Nanobody design against Chryseobacterium DinB

A tyrosine near the N-terminus of DNA damage-inducible protein DinB, from an unclassified Chryseobacterium, sits on a helix flanked by an aspartate and an arginine, at the centre of the site considered here. The binder is a 115-residue nanobody, numbered sequentially rather than by an antibody scheme. All structures and binding outcomes described here come from computational prediction, and none is measured.

Target sequence: MTDFQKYIQRYLDVIPSADWKSEMEVWGERTTQLYQKLSGKEGDFAYAPGKWTLKEVLQHLIDSERIFAYRALRFSRKDKTPLPGWDETMYGETYLLNNRSVESLVDEFKSLRKSHVLFFKHLTEGQLAETGIANGNAISVKTLGQLIVGHNIHHLNVIKERYLPILKQTS

Starting design: EVQLVESGGGLVQAGESLRLSCAASGSLRGAYLLGWYRQPPGKQREGVAAIYGFDDEDYAESVKGRFAISKANAKNTVYLQMNSLRPEDTAVYYCKVGKGSSDYWGQGTQVTVSS

Co-folded model of the target and the binder:
């Protein structure tokens, strides 16, 4: 495996079952439930200088899912146009979330996830097998759907490991 | 093209600390991987620590709790803080940057830990 494939596999490995389509819906709901319990102040919390706030993590999940699904859409239509990467650090520097509520971000996330659950549900096995070039690397529509799930789970694990213990100490 | 130059290696006693630096000639923004690898004498190169994307840190089990990876995007630099060094940490340490379709490697810096 190339190092890029190993990087991708780290996200795929956290998916708890082979039924990644069902996991997409389950982990969407778990993310929603986690964020709905946060106060406005907790939404602005970062566990260390230079780390994202919990709102910024959710915005990153939204941005990444839009990009992964956009790639999946084009490749599922046999569009062979090579697609660029994105700079998630640069995107994070553009986030102006002081006036956006956690509730507003959750509403956007829920709507986005519902759309993508439906999109992947109705793809055939042949469409899921279609590949394209994204950020100079070959990737399948199926793998892009799995990335939505694995990337989501990864960030929930980071929240549980690094954010929640500190917030519990200050409660 | 990104050129990478490691520094901060050297000879130290077991239990001491070192901080490695990897200076990049270009921006580290948008890299999918910022990593440190090492090649112990007579062995294959192995992963030590990595940042995937923005903040996804991963460590080899043998260094977990002792080593810490970090980055300073404004300085185009990746760091490896190595605490509680052991003789088995002796290796040539390499910086790696994965960006776009390309992977970039530094030339390596020697770390030798004496008992």
């Amino acid at each position: 495996m190339t190092d890029f494939q190993k990087y991708i596999q780290r996200y795929l490995d956290v998916i708890p079952s082979a039924d990644w389509k069902s996991e997409m819906e389950v982990w969407g709901e778990r993310t929603t439930q986690l964020y709905q319990k946060l106060s406005g102040k907790e939404g602005d919390f970062a566990y260390a200088p230079g780390k994202w706030t919990l709102k910024e993590v959710l915005q990153h999940l939204i941005d990444s899912e839009r990009i992964f699904a956009y790639r999946a859409l084009r490749f599922s239509r046999k569009d062979k146009t090579p697609l660029p990467g994105w700079d998630e650090t640069m995107y994070g520097e553009t986030y102006l979330l002081n006036n956006r509520s956690v509730e507003s971000l959750v509403d956007e996330f829920k709507s986005l996830r519902k759309s993508h659950v439906l999109f992947f549900k109705h793809l055939t096995e042949g469409q899921l097998a279609e590949t394209g070039i994204a950020n100079g690397n070959a990737i399948s529509v199926k793998t892009l759907g799995q990335l939505i799930v694995g990337h989501n789970i990864h960030h929930l694990n980071v929240i549980k490991e690094r954010y929640l213990p500190i917030l519990k100490q200050t409660s | 093209e990104v050129q990478l130059v490691e520094s901060g290696g050297g000879l130290v006693q077991a239990g001491e600390s070192l901080r490695l630096s990897c200076a990049a000639s270009g921006s580290l923004r948008g890299a999918y991987l910022l990593g440190w690898y090492r090649q112990p004498p007579g062995k294959q190169r192995e992963g030590v620590a990595a940042i995937y994307g923005f903040d996804d840190e991963d460590y080899a089990e043998s260094v977990k709790g002792r080593f810490a990876i970090s980055k300073a995007n404004a300085k185009n630099t990746v760091y490896l803080q190595m605490n509680s060094l052991r003789p088995e940490d002796t290796a040539v340490y390499y910086c790696k940057v994965g960006k776009g379709s390309s992977d970039y490697w530094g030339q390596g810096t020697q770390v030798t830990v004496s008992s």

At the start, binder Y32 and Y52 lie against that tyrosine, target Y7. Binder D58 pairs with target R10, binder K96 with target D3, and binder F54 reaches target W52 and E88. Each candidate is built on, and compared with, the reference: the best design so far.

Candidate 1. For this binder, Y to W at position 52 in CDR2 is predicted to help binding. The indole keeps the tyrosine's packing on target Y7 and R10 and adds K6, so a broader ring probably covers this helix face better. Nearby, the backbone of binder G53 gains a hydrogen bond to target Y11, while binder F54 trades target W52 for Y11 and W86. This becomes the reference.

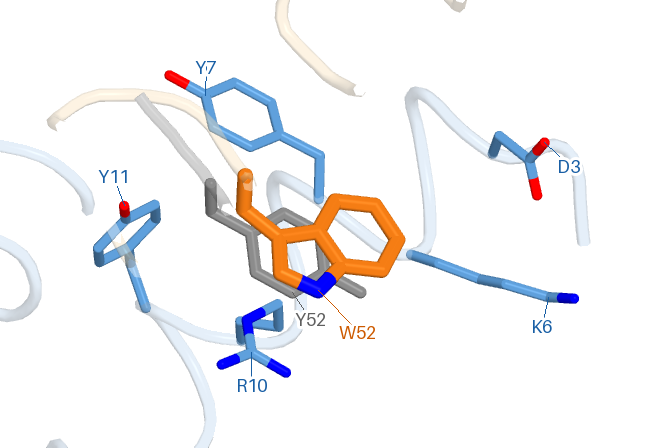
Y to W at position 52 beside target K6, Y7 and R10, with the old side chain gray, the new one orange and target residues blue. Here and below, any dashes link polar atoms that lie close in one sampled model; the discussion ignores those that don't recur across predictions.

Candidate 2. When S to D at position 101 in CDR3 is introduced, predicted binding is greatly weakened. The serine rests on target G136; with aspartate, the complex has no reliable placement. A charge may be poorly tolerated so close to the target backbone.

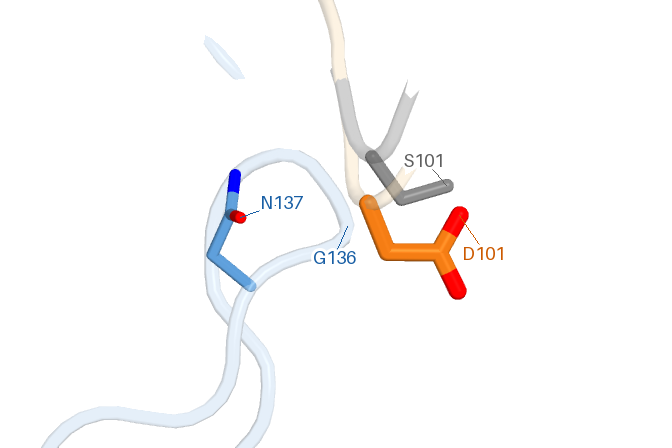
S to D at position 101 near target G136 and N137.

Candidate 3. Together, G to N at position 53, D to N at position 55 and D to S at position 56 may render the binder far less potent, by prediction. In the reference, binder G53 bonds to target Y11, binder D55 grazes target E88, and binder D56 forms a salt bridge with target R10 and packs on H154. The variant does not dock convincingly. Lost charge or crowding at the glycine could each be responsible.

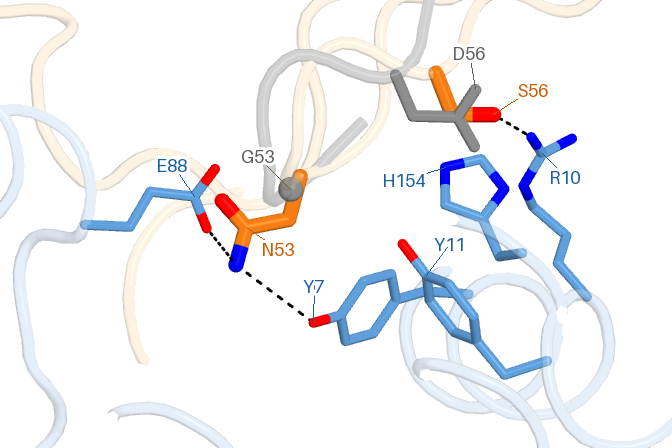
G to N at position 53 and D to S at position 56 near target R10, Y11 and H154.

Candidate 4. What W to D at position 52 produces is much weaker computed binding. No dependable pose remains, presumably because a short carboxylate cannot replace a ring spread over target K6, Y7 and R10, even though the lysine and arginine are positive.

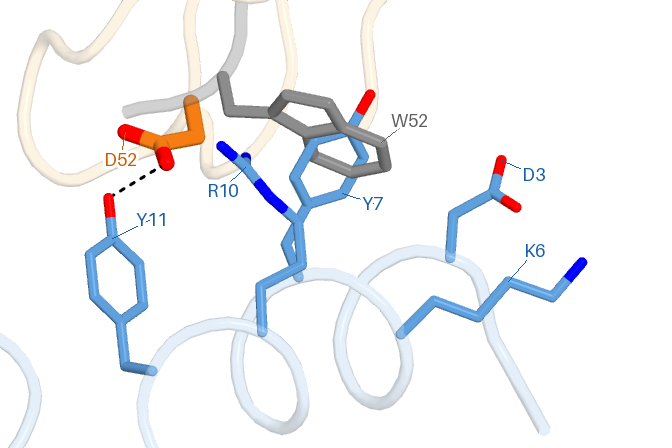
W to D at position 52 facing target K6, Y7 and R10.

Candidate 5. With Y to F at position 32 in CDR1, the binder is expected to bind more readily. Both rings pack on target D3, F4 and Y7, so the hydroxyl appears dispensable here. Binder W52 now reaches target D3, while the bond to target Y11 and the packing on target W86 disappear. These shifts do not clearly explain the gain. The mutation is carried forward.

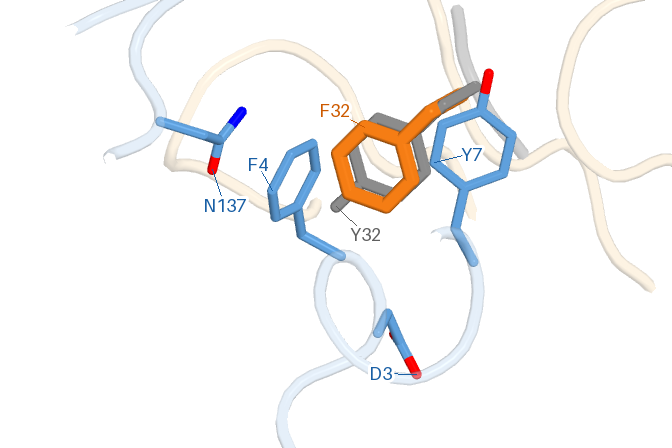
Y to F at position 32 against target D3, F4 and Y7.

Candidate 6. Seemingly, combining F to Y at position 54 with D to E at position 103 raises predicted affinity. Either ring at 54 packs on target W52 and E88, with a backbone hydrogen bond to E88. In CDR3, the longer glutamate still lies near the like charge of target D3, but now packs on it and bonds to its backbone. Binder D55 also gains a hydrogen bond to target H154. Both mutations enter the reference, their shares of the gain unresolved.

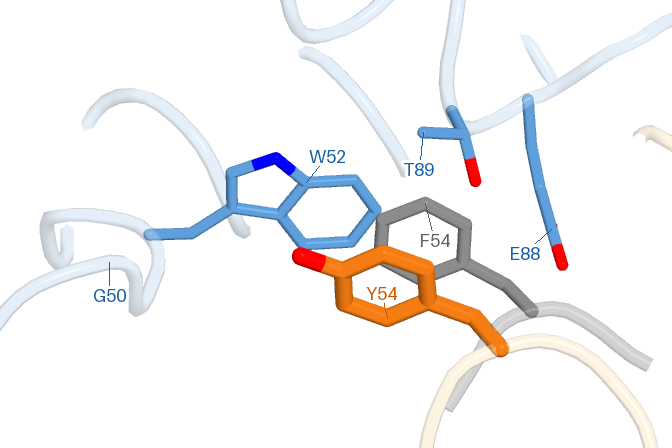
F to Y at position 54 beside target W52 and E88.

Candidate 7. The combination of G to I at position 30, L to V at position 33 and D to G at position 56 severely hinders modelled binding. The isoleucine packs on target D87, which glycine only brushes, and valine keeps the leucine's contact with target D3. Glycine at 56, however, gives up the salt bridge to target R10 and the packing on H154. Binder D58 and E103 also lose packing, on target R10 and D3 respectively. The loosened hold on R10 is a plausible cause, though not isolated.

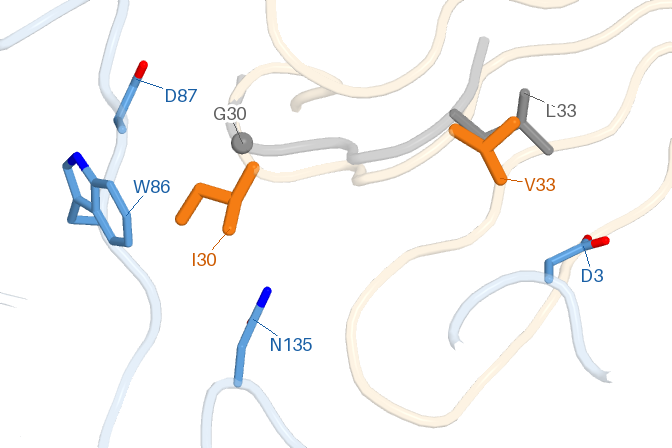
G to I at position 30 and L to V at position 33 near target D87 and D3.

Candidate 8. When L to H at position 33 enters the reference, predicted binding weakens. Histidine packs on target D3 as leucine does, and binder K96 gains packing there, but binder D55 loses its bond to target H154. The local contacts offer little explanation.

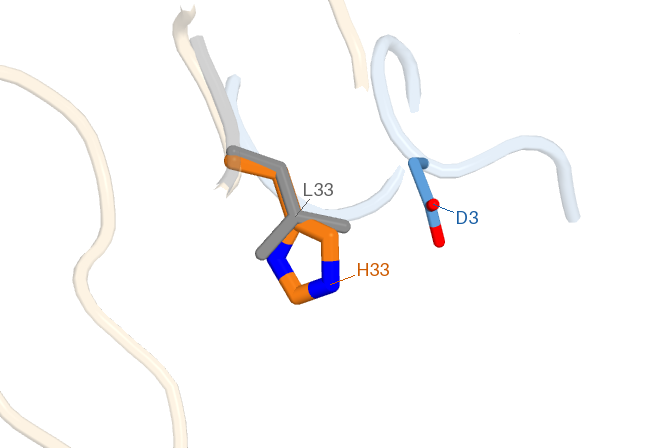
L to H at position 33 next to target D3.

Candidate 9. Changing F to W at position 32, L to Y at position 33 and Y to L at position 54 may make the binder less potent, according to the prediction. Tryptophan retains target D3, F4 and Y7, but the tyrosine at 33 finds no stable partner, and binder E103 also stops packing on D3. Leucine at 54 keeps target W52 while losing E88, including the backbone bond. Either loss could matter.

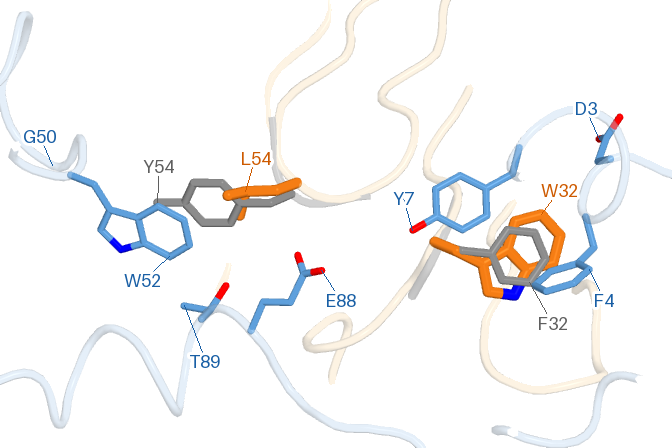
F to W at position 32 and Y to L at position 54 with target F4, Y7, W52 and E88.

Candidate 10. What F to M at position 32 yields is weaker predicted binding. Methionine touches the same target D3, F4 and Y7, although binder E103 no longer packs on D3. A flat ring probably fits this aromatic patch better than a flexible chain.

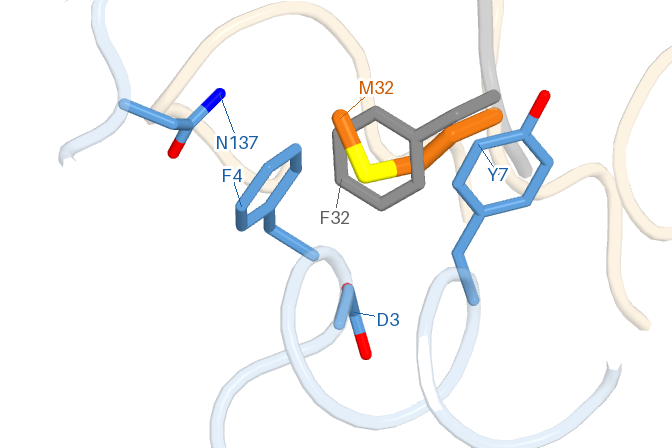
F to M at position 32 against target D3, F4 and Y7.

Candidate 11. Given D to Y at position 55, the binder is predicted to bind less readily. The aspartate's hydrogen bond to target H154 is exchanged for glancing contacts with target K51, W52, H155 and V158, and binder D58 stops packing on target R10. Loosely placed bulk seems a poor substitute for a directed polar bond.

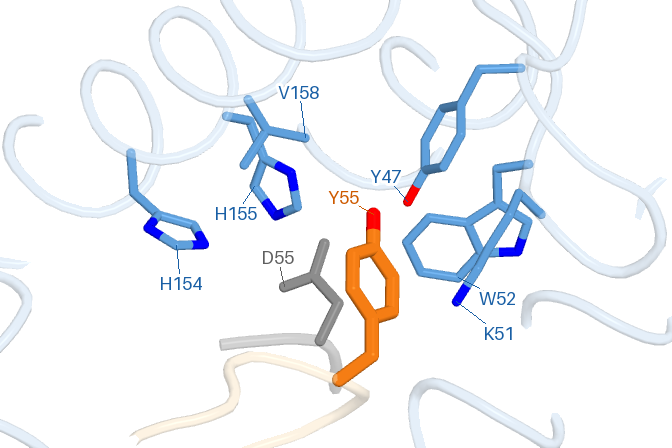
D to Y at position 55 among target K51, W52, H154 and H155.

Candidate 12. With L to F at position 33, W to Y at position 52 and Y to P at position 54, computed affinity appears far lower. Position 33 still contacts target D3, but position 52 loses target K6, undoing the first gain. Proline packs on target W52 and E88, yet lacks an amide hydrogen, and the backbone bond to E88 vanishes. Binder D55 leaves target H154 for Y47 and a salt bridge with K51, which evidently does not compensate.

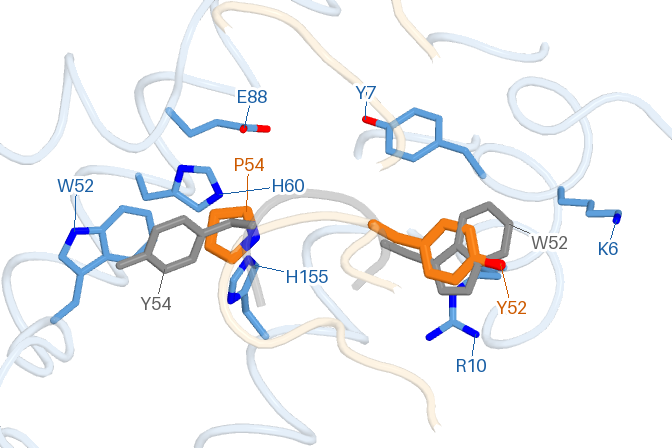
Y to P at position 54 and W to Y at position 52 near target Y7, R10, W52 and E88.

Candidate 13. Tried again on the current reference, W to D at position 52 sharply hinders predicted binding. The packing on target K6, Y7 and R10 again gives way to an uncertain pose, suggesting that the intervening gains cannot replace this ring.

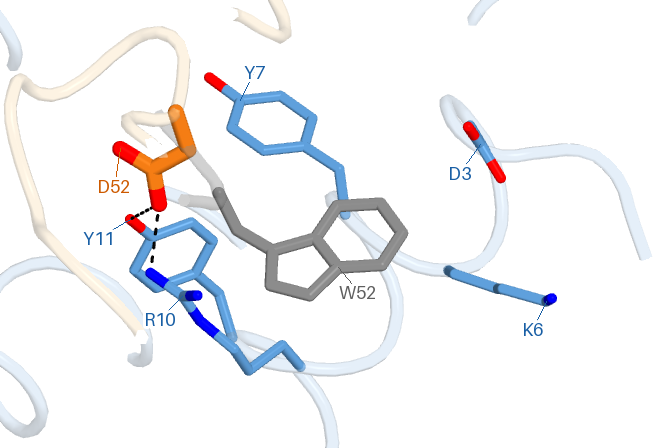
W to D at position 52 beside target K6, Y7 and R10.

Candidate 14. When F to R at position 32, Y to F at position 54 and S to R at position 101 are introduced, modelled binding is drastically weakened. The reference's contacts at target F4 and Y7, W52 and E88, and G136 cannot be followed, as no credible complex forms. Phenylalanine at 54 is compatible with earlier references, so the bulky, charged arginines are likelier causes.

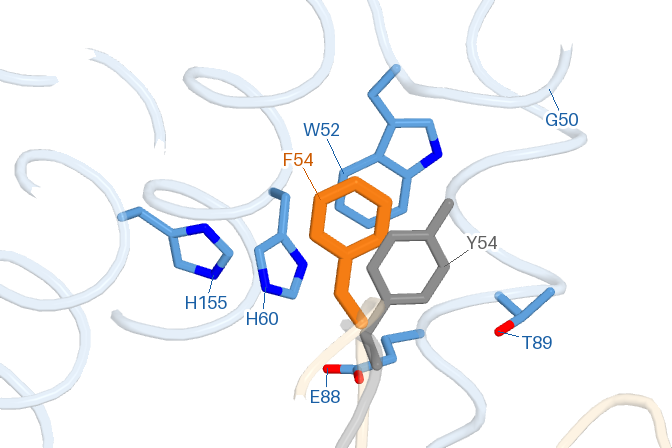
Y to F at position 54 near target W52, E88 and T89.

Candidate 15. Jointly, F to Y at position 32, L to S at position 33 and E to W at position 57 may render the binder more potent, by prediction. The restored tyrosine keeps target D3, F4 and Y7. Serine adds a hydrogen bond to D3 that leucine cannot make, and binder K96 gains packing there. Where the glutamate only skims target R10, tryptophan lies against target R162, a pairing that suits an indole, and the backbone of binder D55 bonds to R162 too. All three mutations are kept, with none individually credited.

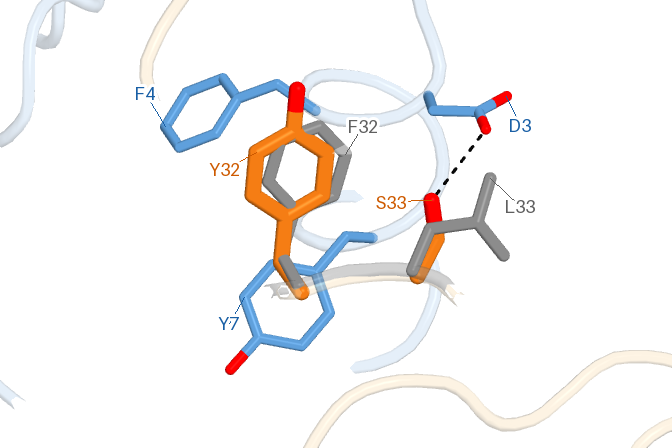
F to Y at position 32 and L to S at position 33 against target D3, F4 and Y7.

Candidate 16. What Y to F at position 54 and D to N at position 56 produce is far weaker predicted binding. Phenylalanine packs on target W52 and E88 but lacks the backbone bond to E88. Asparagine keeps target H154 while reducing the R10 salt bridge to a hydrogen bond. Binder D55 and W57 both lose target R162, and binder R29 loses its salt bridge to target D87. Neutralizing position 56 may unsettle CDR2, though it is never tested alone.

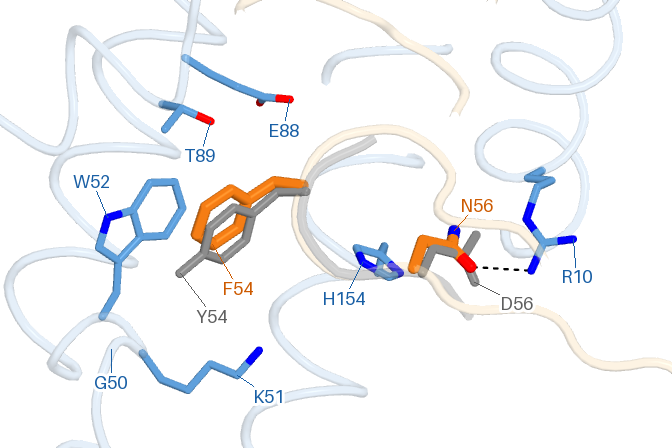
Y to F at position 54 and D to N at position 56 near target R10, W52, E88 and H154.

The best design is candidate 15, which has a confidently modelled interface and is predicted to bind far better than the start. It carries binder S33, W52, Y54, W57 and E103, with position 32 back at tyrosine.

Final design: EVQLVESGGGLVQAGESLRLSCAASGSLRGAYSLGWYRQPPGKQREGVAAIWGYDDWDYAESVKGRFAISKANAKNTVYLQMNSLRPEDTAVYYCKVGKGSSEYWGQGTQVTVSS

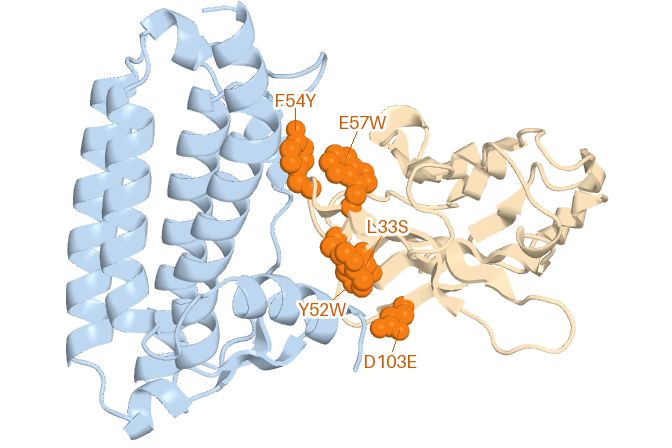
The final complex, with the target pale blue, the binder pale orange and side chains that differ from the start as orange spheres.

The predictions favor aromatic cover for the target's first helix: tryptophan at binder position 52 over K6, Y7 and R10, and phenylalanine or tyrosine at 32 over F4 and Y7. They also favor keeping binder D56 and D58 against target R10, binder D55 at target H154, and a small neutral residue at 101 against target G136. With support only from combined mutations, they favor binder S33 and E103 joining K96 around target D3, binder W57 on target R162, and binder Y54 on target W52 with its backbone bonded to E88. They disfavor aspartate at 52, methionine at 32, histidine at 33, tyrosine at 55 and charge at 101, and every candidate that removes the negative charge at 56 is predicted to bind far worse.